# Tracing substitutions in a nanobody against a Roseivivax HPt protein

The target was an HPt domain-containing protein from Roseivivax.

Target sequence: MIDTKRISELRAELGSECFAEVAALFMADLESALGTIDPARADAVAQFHLVKGLALNLGFRDFAQLCSRIEAKDASAEDINALNRLYSTSKDALVPYLRSGDEGA

Starting nanobody, numbered sequentially along the chain: QVQLQESGGGLVQAGGSLRLSCAASGSISSNDLMGWYRQAPGKQRELVAVILSGNIKYADSVKGRFTISRDNAKNTVYLQMDSLRPEDTAVYYCNAITTSDPGAIYWGQGTQVTVSS

Predicted starting complex, target first:
Amino acid sequence: MIDTKRISELRAELGSECFAEVAALFMADLESALGTIDPARADAVAQFHLVKGLALNLGFRDFAQLCSRIEAKDASAEDINALNRLYSTSKDALVPYLRSGDEGA
Amino acid sequence: QVQLQESGGGLVQAGGSLRLSCAASGSISSNDLMGWYRQAPGKQRELVAVILSGNIKYADSVKGRFTISRDNAKNTVYLQMDSLRPEDTAVYYCNAITTSDPGAIYWGQGTQVTVSS
């Protein structure tokens, strides 16, 4: 689902408060990009590449892998639905790392 | 490999202005996050301002006084600091977070900003 080792390394490097602020910025950009992505546009491959890059900075490994598979073919509306579902699951998995104190492993 | 070099720090009177620059060498994309953090003696490092793809986040304590900007052609990020206060005194660090290796974080060596009352 997510790269928990890399998330923990980022959190340790930035501090938990700064990591949460930076993660919120990446999530806001990713949500905006997902909300406007359109597989029928001529620049669809560039759009998937952008959301992949934003997801990699959040440690969203499975999301980024799905973006790579979509980039390798003609994208469909079902691909967008799959990305949105995987984003939601990835975001839920990140939540424990956005809190100070104990973290689930 | 990325290297970050800060400049523009110094001593300034309260109410004054400084402009910090951070030049990046190596592979930095316009889609990588860049920004400024600061650390005062005995305190934890805190976020000051970060910029990603035209989206900007400021710490509440600097909002309206500090402006971050980015020149992608020069791989340089700037922090314009106006209406400086003694509590802005800190070492200011440039930071970059890249997408080529998730979790790859680069820091500059820091530049001292001292605001006298």
């Amino acid at each position: 689902m997510i790269d928990t080792k890399r998330i923990s390394e980022l959190r340790a490097e930035l501090g938990s408060e700064c990591f949460a602020e930076v993660a919120a910025l990446f999530m806001a950009d990713l949500e905006s990009a997902l909300g406007t992505i359109d597989p029928a546009r001529a620049d669809a491959v560039a759009q998937f590449h952008l959301v992949k890059g934003l997801a990699l900075n959040l440690g969203f490994r499975d999301f980024a892998q799905l973006c790579s598979r979509i980039e390798a073919k003609d994208a469909s509306a079902e691909d967008i639905n799959a990305l949105n579902r995987l984003y939601s699951t990835s975001k839920d998995a990140l939540v424990p790392y956005l809190r100070s104190g104990d973290e689930g492993a | 490999q990325v290297q970050l070099q800060e400049s523009g720090g110094g001593l300034v009177q309260a109410g004054g202005s400084l402009r910090l620059s951070c030049a990046a060498s190596g592979s930095i994309s316009s889609n990588d996050l860049m920004g400024w953090y600061r650390q005062a003696p005995g305190k934890q490092r805190e976020l000051v301002a970060v910029i990603l793809s035209g989206n900007i986040k400021y710490a509440d304590s600097v909002k309206g006084r500090f402006t971050i900007s980015r020149d992608n052609a020069k791989n340089t990020v700037y922090l314009q600091m106006d209406s400086l206060r003694p509590e802005d005194t800190a070492v200011y660090y440039c930071n970059a977070i890249t997408t080529s290796d998730p979790g790859a974080i680069y820091w500059g060596q820091g530049t001292q900003v001292t605001v006298s009352s």

All structures and outcomes here were computed, and none was measured experimentally.

## 1. Asn55→Thr, Pro102→Asn and Ile105→Asn

The first mutant combined Asn55→Thr in CDR2 with Pro102→Asn and Ile105→Asn in CDR3, and was predicted to diminish binding. Thr55 kept a hydrogen bond to target Asp29, and Asn102 only grazed target Arg6. Ile105 had lain against target Leu10, Glu13 and Leu14, whereas asparagine lost Leu14. A polar amide may suit those leucines poorly, though no substitution was isolated. The starting design remained the baseline.

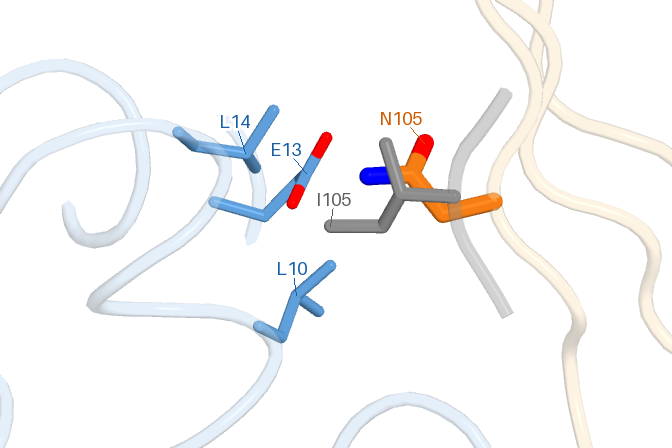
Ile105→Asn beside target Leu10, Glu13 and Leu14, with the old side chain gray, the new one orange and target residues blue. The close-ups each come from a single predicted structure, whose polar contacts are dashed; the text goes by what most predictions agree on, which may be fewer bonds.

## 2. Thr99→Val

Thr99→Val, in CDR3, was predicted to boost binding and entered the baseline. Threonine had rested on target Gly53; valine also reached target Leu54. Replacing a hydroxyl with a methyl preserves the branched shape, and probably suited this nonpolar patch. CDR2 contacts also shifted, with binder Ser53 gaining a hydrogen bond to target Asp29.

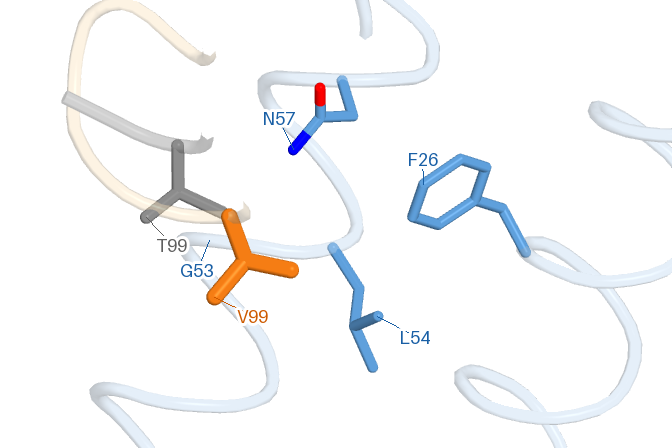
Thr99→Val among target Phe26, Gly53, Leu54 and Asn57.

## 3. Asp101→Glu

The CDR3 substitution Asp101→Glu was predicted to be neutral and was not kept. Aspartate had touched target Leu56, while the longer, equally charged glutamate found no lasting partner, suggesting that this contact mattered little.

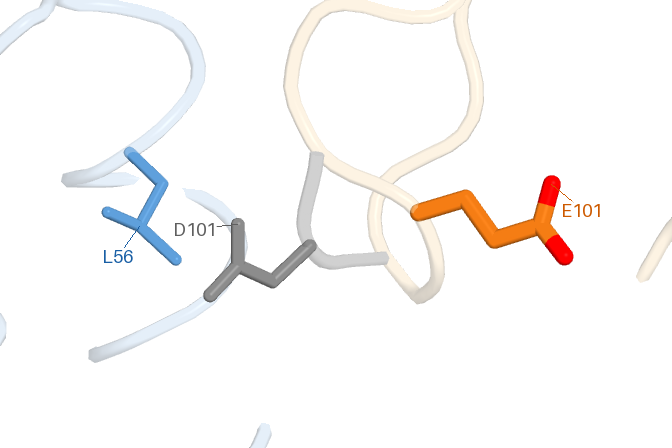
Asp101→Glu near target Leu56.

## 4. Leu52→Pro

Leu52→Pro, in CDR2, came out behind in the prediction. Leucine had contacted target Leu25, Phe26 and Asp29. Proline lost Asp29, as did neighboring binder Ser53, and binder Ile97 left target Phe26. Proline restricts the backbone, so it may have disturbed the loop's fit.

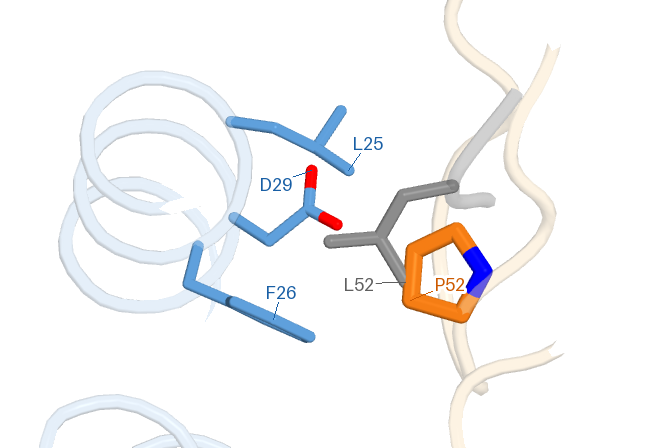
Leu52→Pro with target Leu25, Phe26 and Asp29.

## 5. Ser53→Gly, Lys57→His and Ile105→Met

Together, Ser53→Gly, Lys57→His and Ile105→Met were predicted to be deleterious. Glycine gave up the hydrogen bond to target Asp29, and histidine traded a salt bridge with target Glu21 for contact with target Leu25. Methionine added target Leu14, but the polar losses in CDR2 plausibly outweighed that.

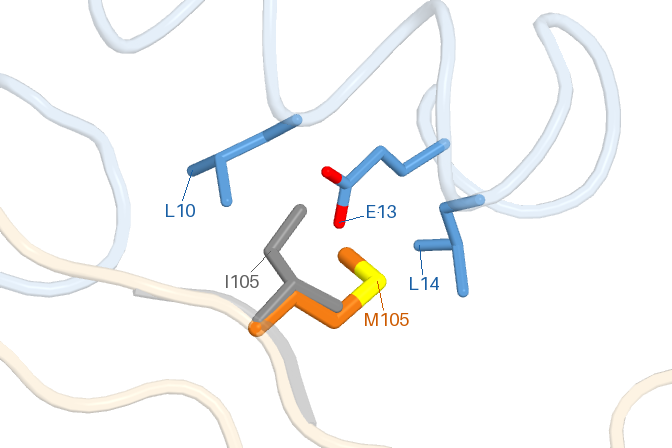
Ile105→Met near target Leu10, Glu13 and Leu14, with the old binder overlaid on the new pose.

## 6. Lys57→Trp

Predicted binding diminished with Lys57→Trp. Tryptophan hydrogen-bonded to target Glu21 and lay against it and target Leu25, but the salt bridge was gone. Positive charge seemed more useful here than extra surface.

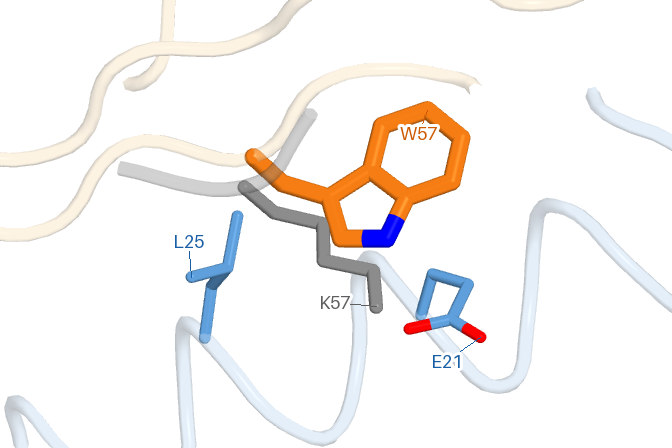
Lys57→Trp beside target Glu21 and Leu25.

## 7. Gly103→Leu

Gly103→Leu, in CDR3, came out ahead in the prediction and joined Val99 in the baseline. Glycine's backbone hydrogen bond to target Arg6 gave way to side-chain contact with target Leu56, while binder Ile97 gained target Leu10. Burying more hydrophobic surface probably repaid the lost bond.

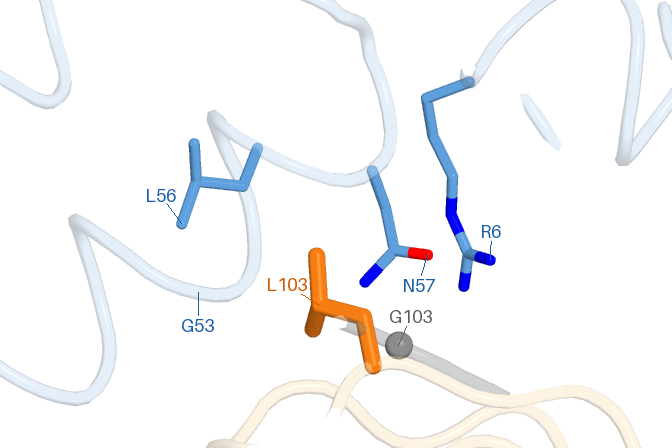
Gly103→Leu among target Arg6, Gly53, Leu56 and Asn57.

## 8. Ile105→Tyr

Ile105→Tyr was predicted to diminish binding. Isoleucine had spanned target Glu9, Leu10 and Glu13; tyrosine retained only Glu13, and binder Ile97 also lost target Leu10. The ring may have been too bulky to settle against this helix.

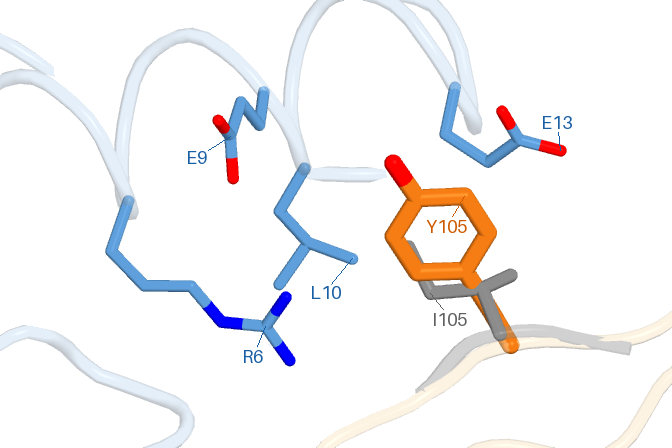
Ile105→Tyr with target Arg6, Glu9, Leu10 and Glu13.

## 9. Ser100→Tyr, Asp101→Glu and Ala104→Ser

The CDR3 mutant with Ser100→Tyr, Asp101→Glu and Ala104→Ser was predicted to boost binding and became the baseline. These positions had been making little or no contact. Now Tyr100 lay against target His49 and Leu50, Glu101 formed a salt bridge with target Lys52 and touched target Leu56, and the Ser104 backbone hydrogen-bonded to target Arg6. Binder Val99 lost target Leu54, and binder Ile97 lost target Leu14.

No single substitution could be credited. Glu101 had found no partner in mutant 3, so its salt bridge apparently depended on the surrounding loop.

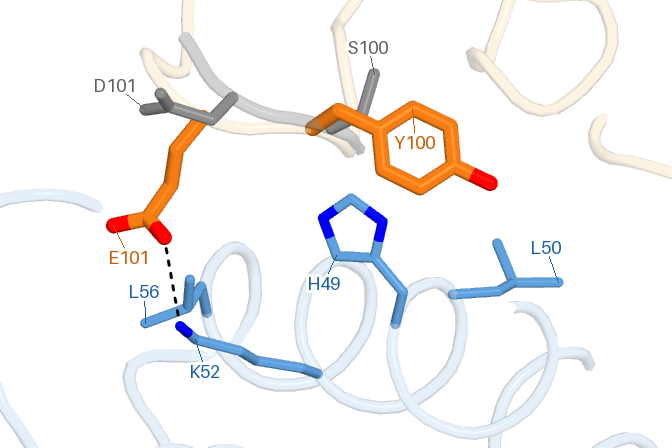
Asp101→Glu and Ser100→Tyr beside target His49, Leu50, Lys52 and Leu56.

## 10. Ile105→Leu

Ile105→Leu came out level in the prediction, so isoleucine stayed. Leucine kept target Glu13 and exchanged target Arg6, Glu9 and Leu10 for Leu14. An aliphatic side chain of the same size could apparently sit differently at little cost.

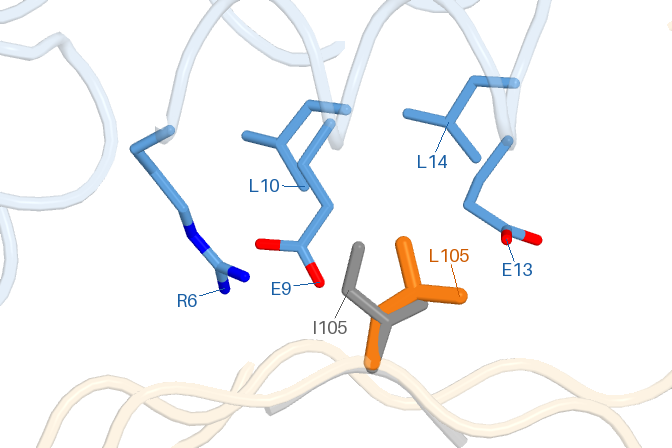
Ile105→Leu along target Arg6, Glu9, Leu10, Glu13 and Leu14.

## 11. Ser53→Arg, Val99→Ala and Glu101→Asp

Combining Ser53→Arg, Val99→Ala and Glu101→Asp was predicted to be deleterious. Arginine replaced the hydrogen bond to target Asp29 with a salt bridge, and alanine still touched target Gly53. However, the shorter Asp101 lost target Lys52 and Leu56, and neighboring CDR3 contacts rearranged. Reduced reach at 101 was one possible cause among several.

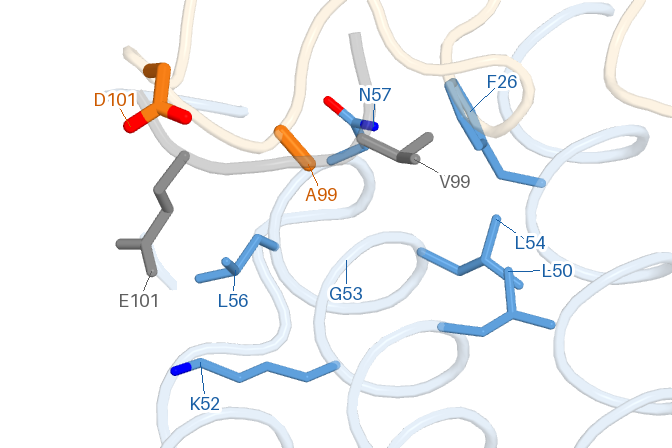
Val99→Ala and Glu101→Asp with target residues including Lys52, Gly53, Leu54 and Leu56.

## 12. Leu52→Ile, Asn55→Gln and Ile105→Leu

The conservative set Leu52→Ile, Asn55→Gln and Ile105→Leu was predicted to be neutral, leaving the baseline unchanged. Ile52 held target Leu25, Phe26 and Asp29 but lost target Leu54, which binder Val99 picked up. Gln55 extended from target Leu25 to Ala28 and Asp29, and Leu105 shifted as before. Preserving each side chain's chemistry probably preserved the overall fit.

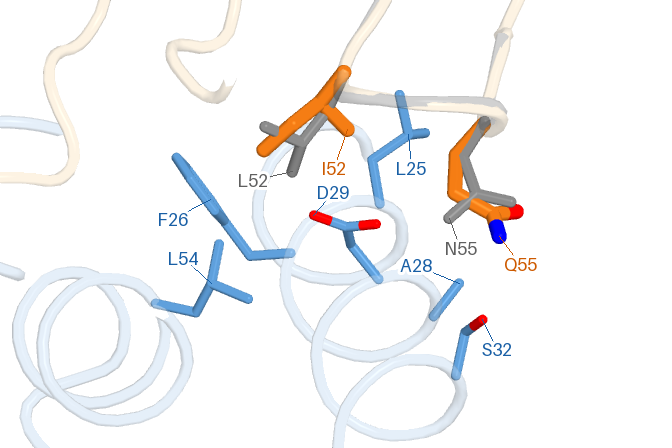
Leu52→Ile and Asn55→Gln with target residues including Leu25, Phe26, Ala28, Asp29 and Leu54.

## 13. Asn55→Gln

Alone, Asn55→Gln left predicted binding about the same and was not adopted. The longer amide again added target Ala28 and Asp29 to its contact with Leu25, so touching more residues did not by itself bring a gain.

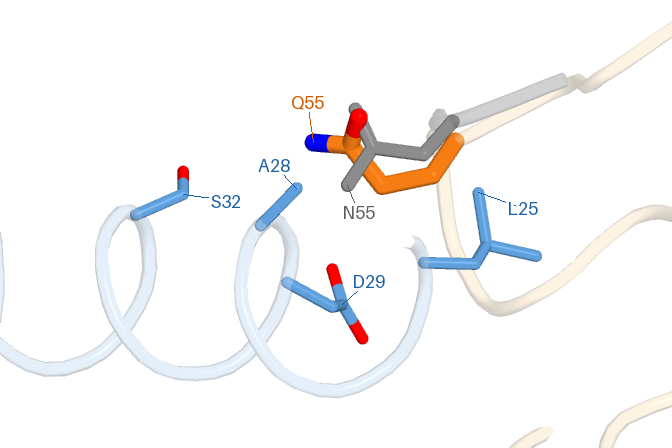
Asn55→Gln near target Leu25, Ala28, Asp29 and Ser32.

## 14. Leu52→Tyr

With Leu52→Tyr, the nanobody fell behind the baseline in the prediction. Tyrosine kept target Leu25 and Asp29 but lost target Phe26 and Leu54, while binder Val50 and Val99 also lost contacts. This hydrophobic site seemed to prefer a compact, branched side chain to a large ring.

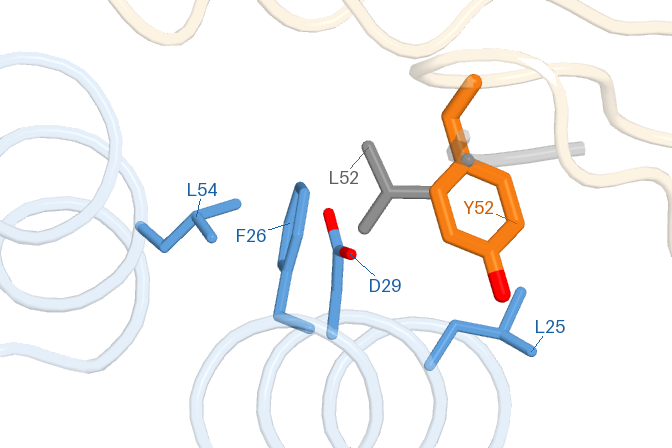
Leu52→Tyr among target Leu25, Phe26, Asp29 and Leu54.

## 15. Val99→Asn

Val99→Asn was predicted to diminish binding. Asparagine kept target Gly53, added target Leu54 and hydrogen-bonded to target Asn57, yet binder Tyr100 lost target His49 and Leu50. Burying an amide costs its interactions with water, and this one may also have displaced its neighbor.

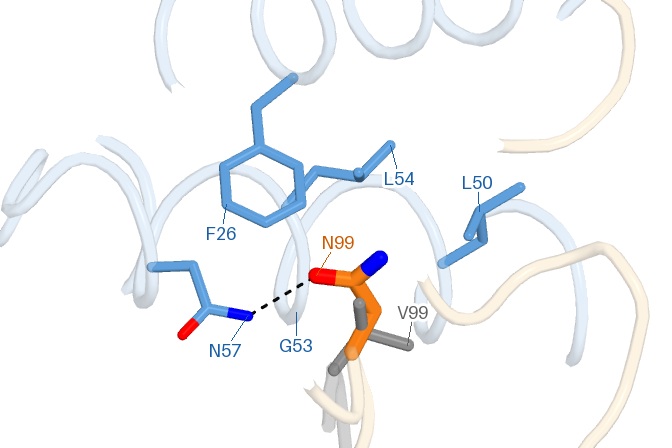
Val99→Asn beside target Phe26, Leu50, Gly53, Leu54 and Asn57.

## 16. Tyr100→Ser, Glu101→Asn and Ser104→Glu

The mutant carrying Tyr100→Ser, Glu101→Asn and Ser104→Glu came out far behind in the prediction. Ser100 lost target Leu50 and merely brushed target His49, Asn101 lost target Lys52 and Leu56, and Glu104 lacked the backbone bond to target Arg6. This erased the gains of mutant 9, supporting their importance as a group.

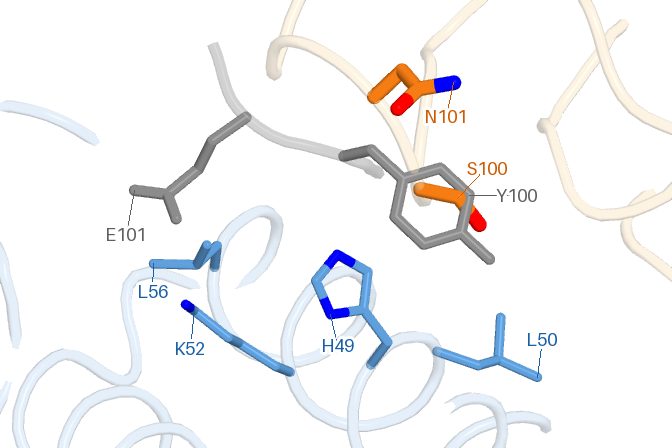
Tyr100→Ser and Glu101→Asn near target His49, Leu50, Lys52 and Leu56.

## What the predictions favored

Mutant 9 was the best design, far ahead of the start in the prediction and with a confidently modelled interface. It carried Thr99→Val, Ser100→Tyr, Asp101→Glu, Gly103→Leu and Ala104→Ser.

Final sequence: QVQLQESGGGLVQAGGSLRLSCAASGSISSNDLMGWYRQAPGKQRELVAVILSGNIKYADSVKGRFTISRDNAKNTVYLQMDSLRPEDTAVYYCNAITVYEPLSIYWGQGTQVTVSS

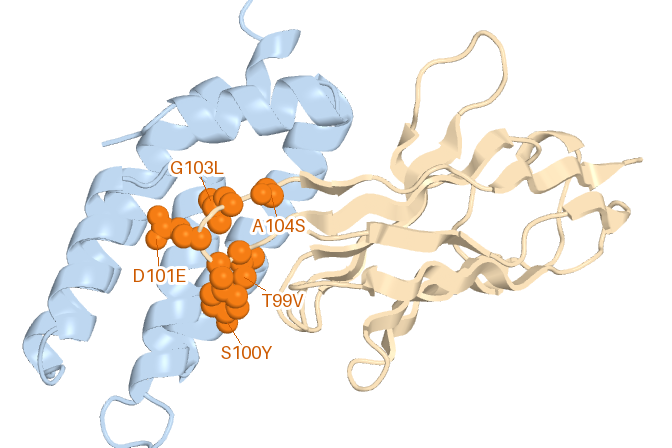
The final complex, with the target pale blue, the binder pale orange and side chains that differ from the start as orange spheres.

In CDR3, the predictions favored nonpolar valine at 99 over target Gly53 and leucine at 103 against target Leu56, each supported by a single substitution. As a group, they favored an aromatic ring at 100 beside target His49 and Leu50, a long acidic side chain at 101 for target Lys52, and serine at 104 near target Arg6. Isoleucine or leucine suited 105, beside target Glu13.

In CDR2, they favored leucine or isoleucine at 52 against target Leu25 and Phe26, and lysine at 57 near target Glu21. Binder Ser53 bonded to target Asp29, and framework Tyr37 and Trp107 covered target Leu14, although none was tested alone.

The predictions argued against tyrosine at 52 or 105, proline at 52, tryptophan at 57 and polar side chains at 99. They also disfavored mutants that added a local contact while sacrificing those made by binder Tyr100 and Glu101.